# Designing a minibinder for dihydrofolate reductase

Target, dihydrofolate reductase: MDIIVSVDENWGIGNNGQLLTKISADLKRFRKMTTNNIIIMGRKTLESFPEGKPLPNRINIVMTHSQEYTCEGVKVCHNIQEVLKTISKETKKYVFIIGGESIYQQFLPYCERAYVTKIYQTFVADTYFKNLDKDYHWKLIEQLPMQEEEGIKYAYLTYENQQYQQNAVKKKIV

Starting binder, 67 residues: QPDIIFSLFLLYGEAADRLSPEEQRAFERLMHRLNRLQERNKNDPEKYRQIRERAERLMEVLREALQ

The target's site combines hydrophobic residues (L19, L27, F30, F49, P50, L55) with positive charges (K22, K28, R31, R58) and negative ones (E51, E149, E150). All structures and binding effects here are computed, not measured in a laboratory.

Each variant makes replacements in the parent sequence, the best binder so far, and is compared with it. The parent changes only where stated.

## 1. Q24R and R36V

What happens with Q24R and R36V, both in binder helix 2?

Result: Predicted affinity is far lower. Binder Q24 gives up its hydrogen bond to target K28, and R36 its salt bridge to target E150. Neither new residue finds a steady partner, so either loss could be responsible.

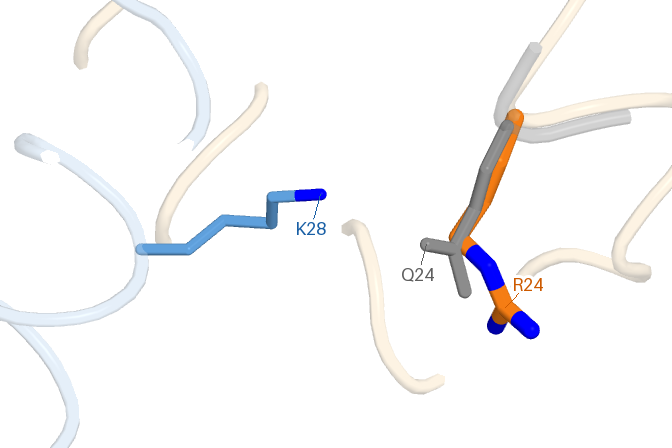
Q24R near target K28, with the old side chain gray, the new one orange and target residues blue. Here and below, any dashes link polar atoms that lie close in one sampled model; the text goes by what most predictions agree on, which may be fewer bonds.

## 2. P2K and F6Y

How does the binder fare with P2K in its opening loop and F6Y in helix 1?

Result: Predicted binding is essentially unchanged. Tyrosine keeps phenylalanine's packing on target L19 and S48, though not L27. Binder position 2 only grazes the target as either proline or lysine.

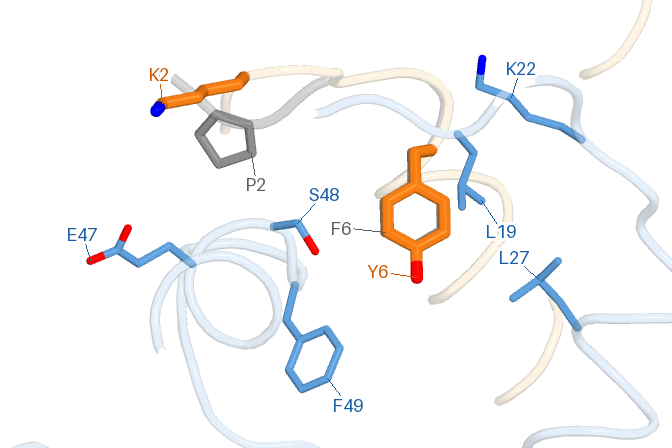
F6Y and P2K with target L19, L27, E47 and S48.

## 3. Y12R and G13L

What follows from the neighboring helix 1 replacements Y12R and G13L?

Result: This variant is expected to be a much weaker binder. Arginine loses tyrosine's packing on target S24 and K28. Leucine packs on target L27 and K28, but binder L10 leaves target F30 and L55, perhaps because the added bulk shifts the helix.

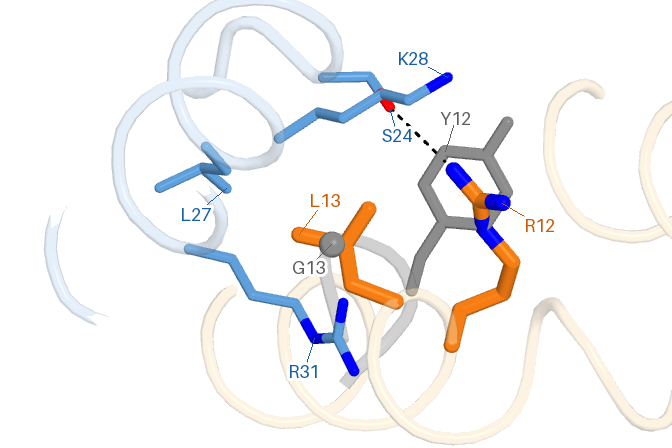
G13L and Y12R with target S24, L27, K28 and R31.

## 4. S7F and E14Y

What do two new aromatic rings, S7F and E14Y, do?

Result: They are predicted to diminish binding. Binder Y14 offers target R58 a hydrogen bond in place of a salt bridge. Binder F7 reaches target F49, while binder L10 loses both F49 and F30, suggesting competition for space.

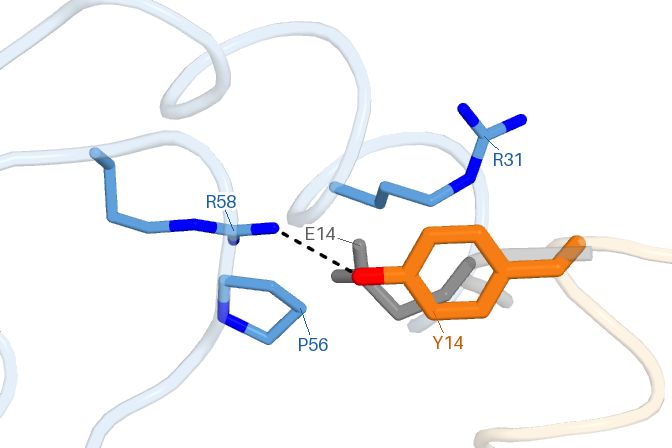
E14Y with target R31, P56 and R58.

## 5. S7A and R63Y

How does S7A in helix 1 perform with R63Y in helix 3?

Result: Predicted affinity is higher, and this becomes the parent sequence. Alanine, which favors helices, keeps serine's contact with target P50. Tyrosine packs on target E51, replacing a salt bridge, and binder M59 now meets P50. Closer packing may explain the gain, though neither replacement is isolated.

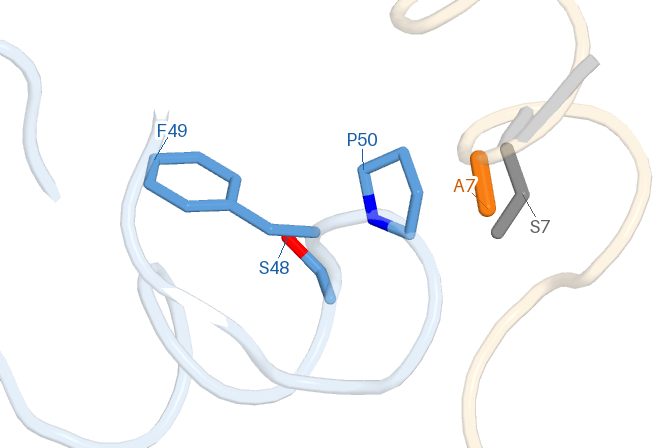
S7A with target S48, F49 and P50.

## 6. F6M and F9V

What if two helix 1 phenylalanines change, through F6M and F9V?

Result: The variant is far inferior by the score, and its position on the target is uncertain. In the parent, binder F6 covers target L19, L27 and S48, while F9 covers target K22, S24 and L27. Removing both rings may leave too little hydrophobic surface.

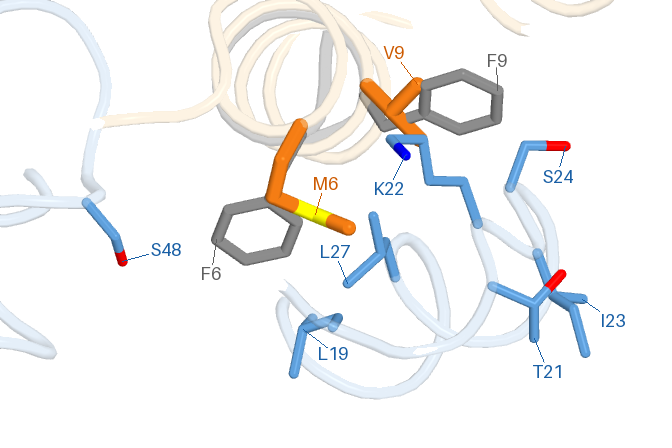
F9V and F6M with target L19, K22, S24, L27 and S48.

## 7. I5V and N35D

What is the effect of I5V in helix 1 and N35D in helix 2?

Result: Predicted affinity holds about level. Valine packs on target K22 as isoleucine does. Aspartate turns asparagine's hydrogen bond with that lysine into a salt bridge, with no evident net benefit.

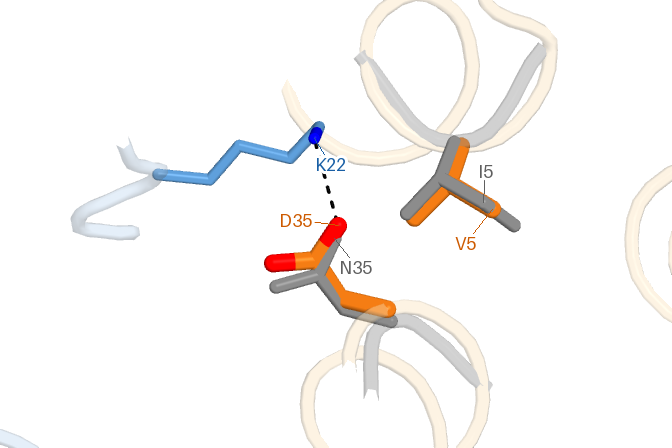
N35D and I5V with target K22.

## 8. Y12L and Q38N

How do the smaller side chains of Y12L and Q38N fare?

Result: A weaker binder is expected. Leucine loses tyrosine's packing on target K28 and only brushes target S24. Binder Q38 has little contact to lose, although neighboring N35 lets go of target K22. The missing ring is a plausible cause.

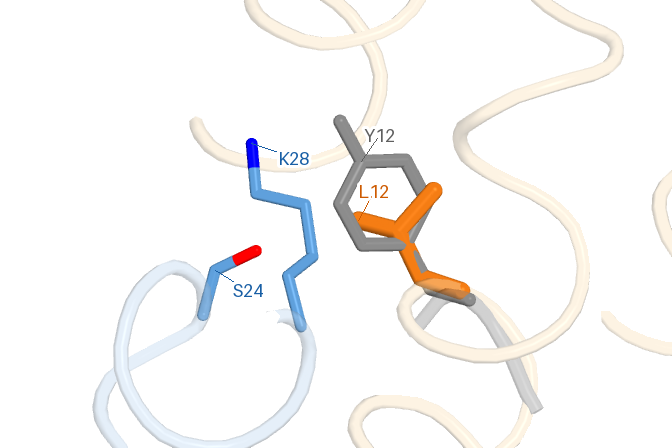
Y12L with target S24 and K28.

## 9. H32M and Y63Q

What comes of H32M in helix 2 and Y63Q in helix 3?

Result: The pair is predicted to diminish binding greatly. Methionine still packs on target E149 and E150 but cannot supply histidine's hydrogen bond to E149. Glutamine hydrogen-bonds to target E51, giving up tyrosine's packing. Either exchange could be costly.

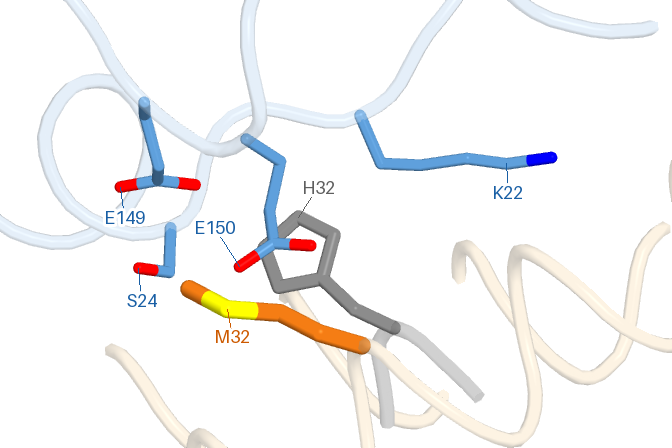
H32M with target K22, S24, E149 and E150.

## 10. F6G and M31N

What happens with F6G in helix 1 and M31N in helix 2?

Result: The variant is about equal by the score. Glycine forfeits the ring's packing, while binder L10 picks up target L27, possibly compensating. Binder position 31 is peripheral before and after. F6 thus appears dispensable, which casts suspicion on F9V in variant 6.

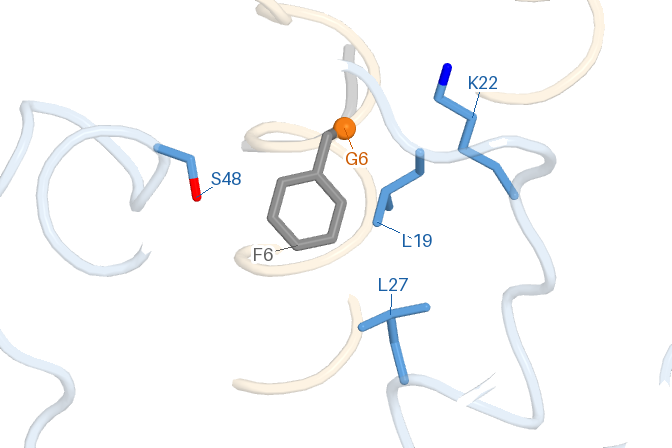
F6G with target L19, K22, L27 and S48.

## 11. I5Y and Y12G

What if helix 1 gains one tyrosine and loses another, through I5Y and Y12G?

Result: Predicted affinity is much lower, and no reliable bound arrangement emerges. Glycine removes the ring lying against target S24 and K28 and may loosen the helix. Tyrosine might also fit poorly where isoleucine meets target K22.

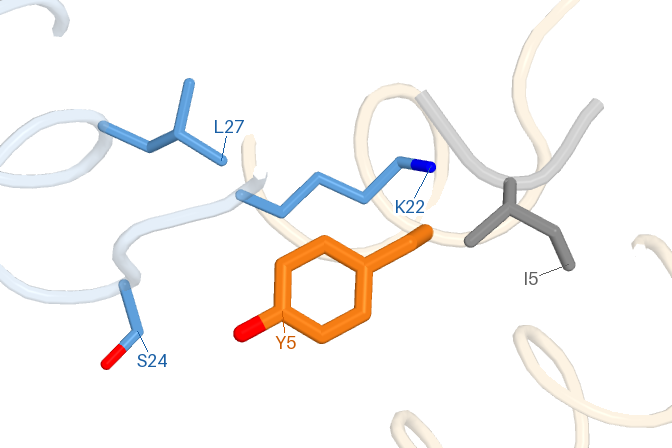
I5Y with target K22, S24 and L27.

## 12. D3Q and F9V

How does F9V fare alongside D3Q in the opening loop?

Result: A far weaker binder is expected. Glutamine keeps aspartate's contact with target Q18 but loses the salt bridge to target K22. Valine reaches the same target residues as phenylalanine, though presumably buries less surface.

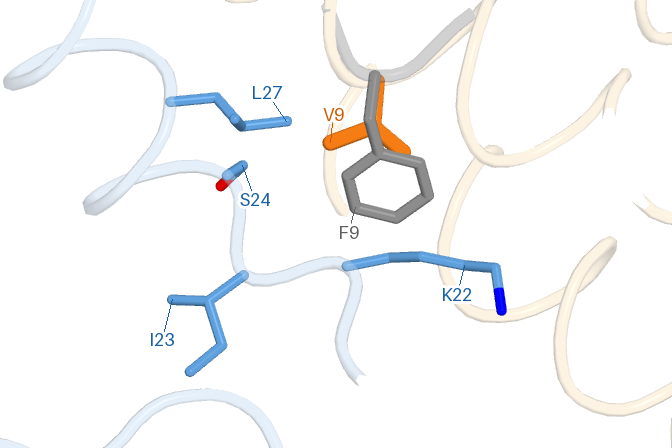
F9V with target K22, I23, S24 and L27.

## 13. F6E and Q24W

What do F6E in helix 1 and Q24W in helix 2 do?

Result: They are predicted to diminish binding sharply. Glutamate hydrogen-bonds to the backbone of target L19 but brings charge to a hydrophobic patch, which may cost more than leaving it empty. Tryptophan finds no lasting contact, and target K28 loses its bonds to binder Q24 and E28.

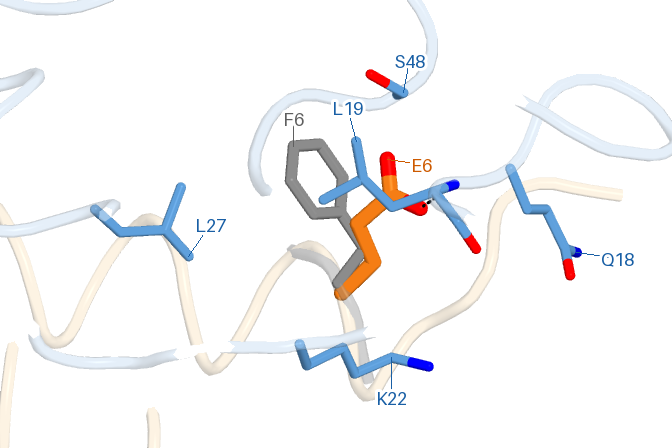
F6E with target Q18, L19, L27 and S48.

## 14. E14G and D17S

What follows when E14G and D17S remove two acids from helix 1?

Result: This variant is far inferior by the score, with no dependable placement on the target. The parent's salt bridges from E14 to target R58 and D17 to target R31 become impossible, suggesting that these charges help anchor the helix.

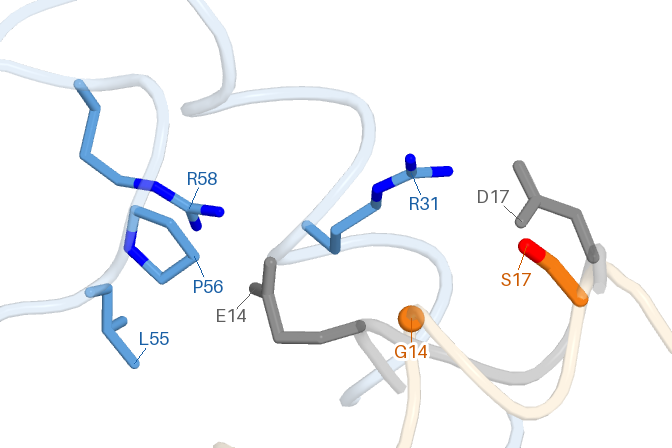
E14G and D17S, laid onto the parent's pose, with target R31, L55, P56 and R58.

## 15. L10F and N35E

How do the larger side chains of L10F and N35E perform?

Result: Predicted affinity is far lower. Phenylalanine keeps leucine's packing on target F30, F49, P50 and L55 and adds L27, which binder F6 loses. Glutamate forms a salt bridge with target K22. These contacts do not explain the drop, though crowding is possible.

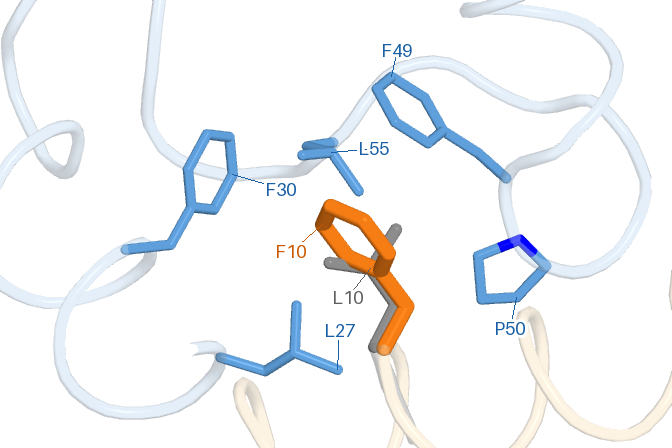
L10F with target L27, F30, F49, P50 and L55.

## 16. P2K and G13A

What is the effect of pairing P2K with G13A in helix 1?

Result: The pair is predicted to boost binding and is carried into the parent sequence. Alanine packs on target L27 and K28, which glycine hardly reaches, and binder E14 gains a salt bridge to target R31. Binder K2 merely skims target Q18 and brought no evident gain in variant 2, so alanine is the likelier contributor.

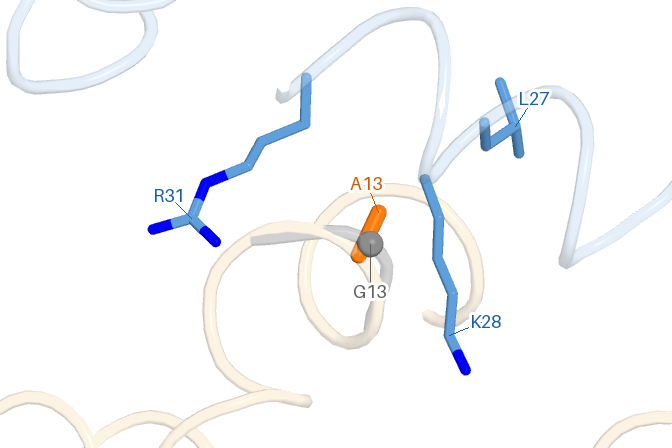
G13A with target L27, K28 and R31.

## 17. F9G and L10F

What comes of the adjacent replacements F9G and L10F?

Result: The variant is expected to be a much weaker binder. Glycine abandons the packing on target K22 and S24 and scarcely meets L27. Binder F10 reaches that leucine but evidently cannot compensate, and binder A7 loses target P50.

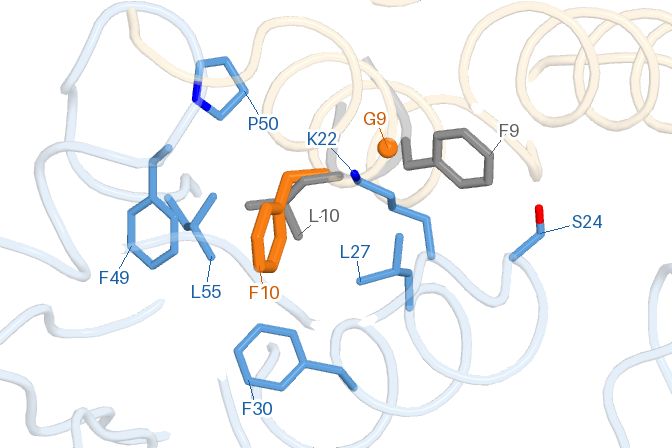
L10F and F9G with target K22, S24, L27, F30, F49, P50 and L55.

## 18. E14R and Q24S

What happens with the charge reversal E14R alongside Q24S?

Result: Predicted affinity is much lower. Arginine loses glutamate's salt bridges to target R31 and R58, and binder D17 also releases R31, consistent with repulsion. Binder Q24 is only lightly in touch with target K28 in this parent, and serine makes no steady contact.

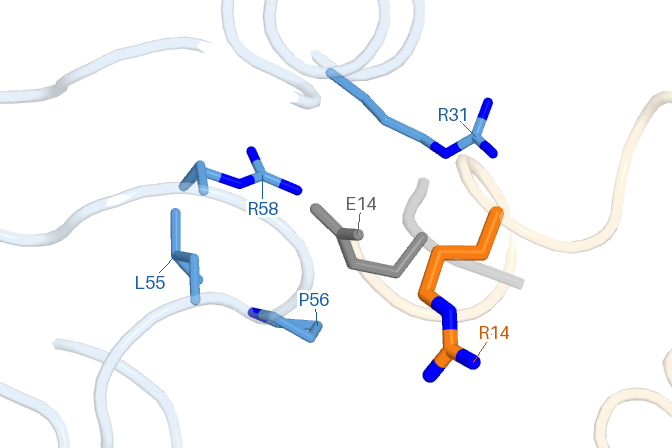
E14R with target R31, L55, P56 and R58.

## What the target wants

The best design is variant 16, carrying P2K, S7A, G13A and R63Y. It has a confidently modelled interface and far higher predicted affinity than the start.

Final binder: QKDIIFALFLLYAEAADRLSPEEQRAFERLMHRLNRLQERNKNDPEKYRQIRERAERLMEVLYEALQ

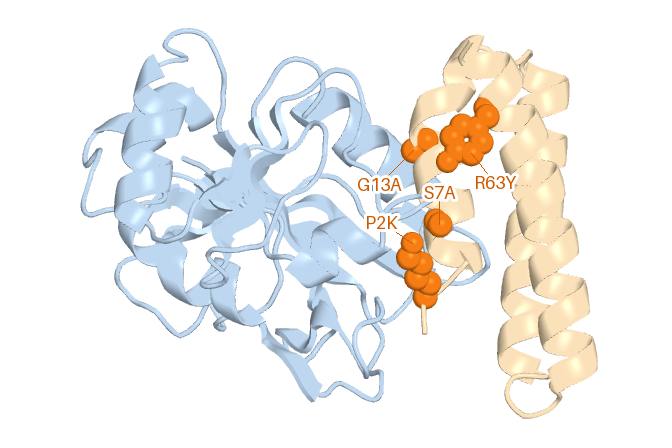
The final complex, with the target pale blue, the binder pale orange and changed side chains as orange spheres.

Because replacements come in pairs, preferences at single positions are inferences. The predictions favor a hydrophobic face on binder helix 1: phenylalanine at 9 against target K22, S24 and L27, leucine at 10 against target F30, F49, P50 and L55, and tyrosine at 12 against target K28. Small alanines suit binder positions 7 and 13.

Around that face, they favor binder D3 near target K22, and E14 and D17 facing target R31 and R58. Binder H32 and R36 complement target E149 and E150, and Y63 rests on target E51. Binder Q24 seems worth keeping, since every variant replacing it fares much worse.

Binder position 6 tolerates tyrosine or glycine, 5 valine, and 35 aspartate. The predictions argue against shrinking F9, replacing Y12, adding bulk at 7, 10 or 13, and removing the negative charge at 14.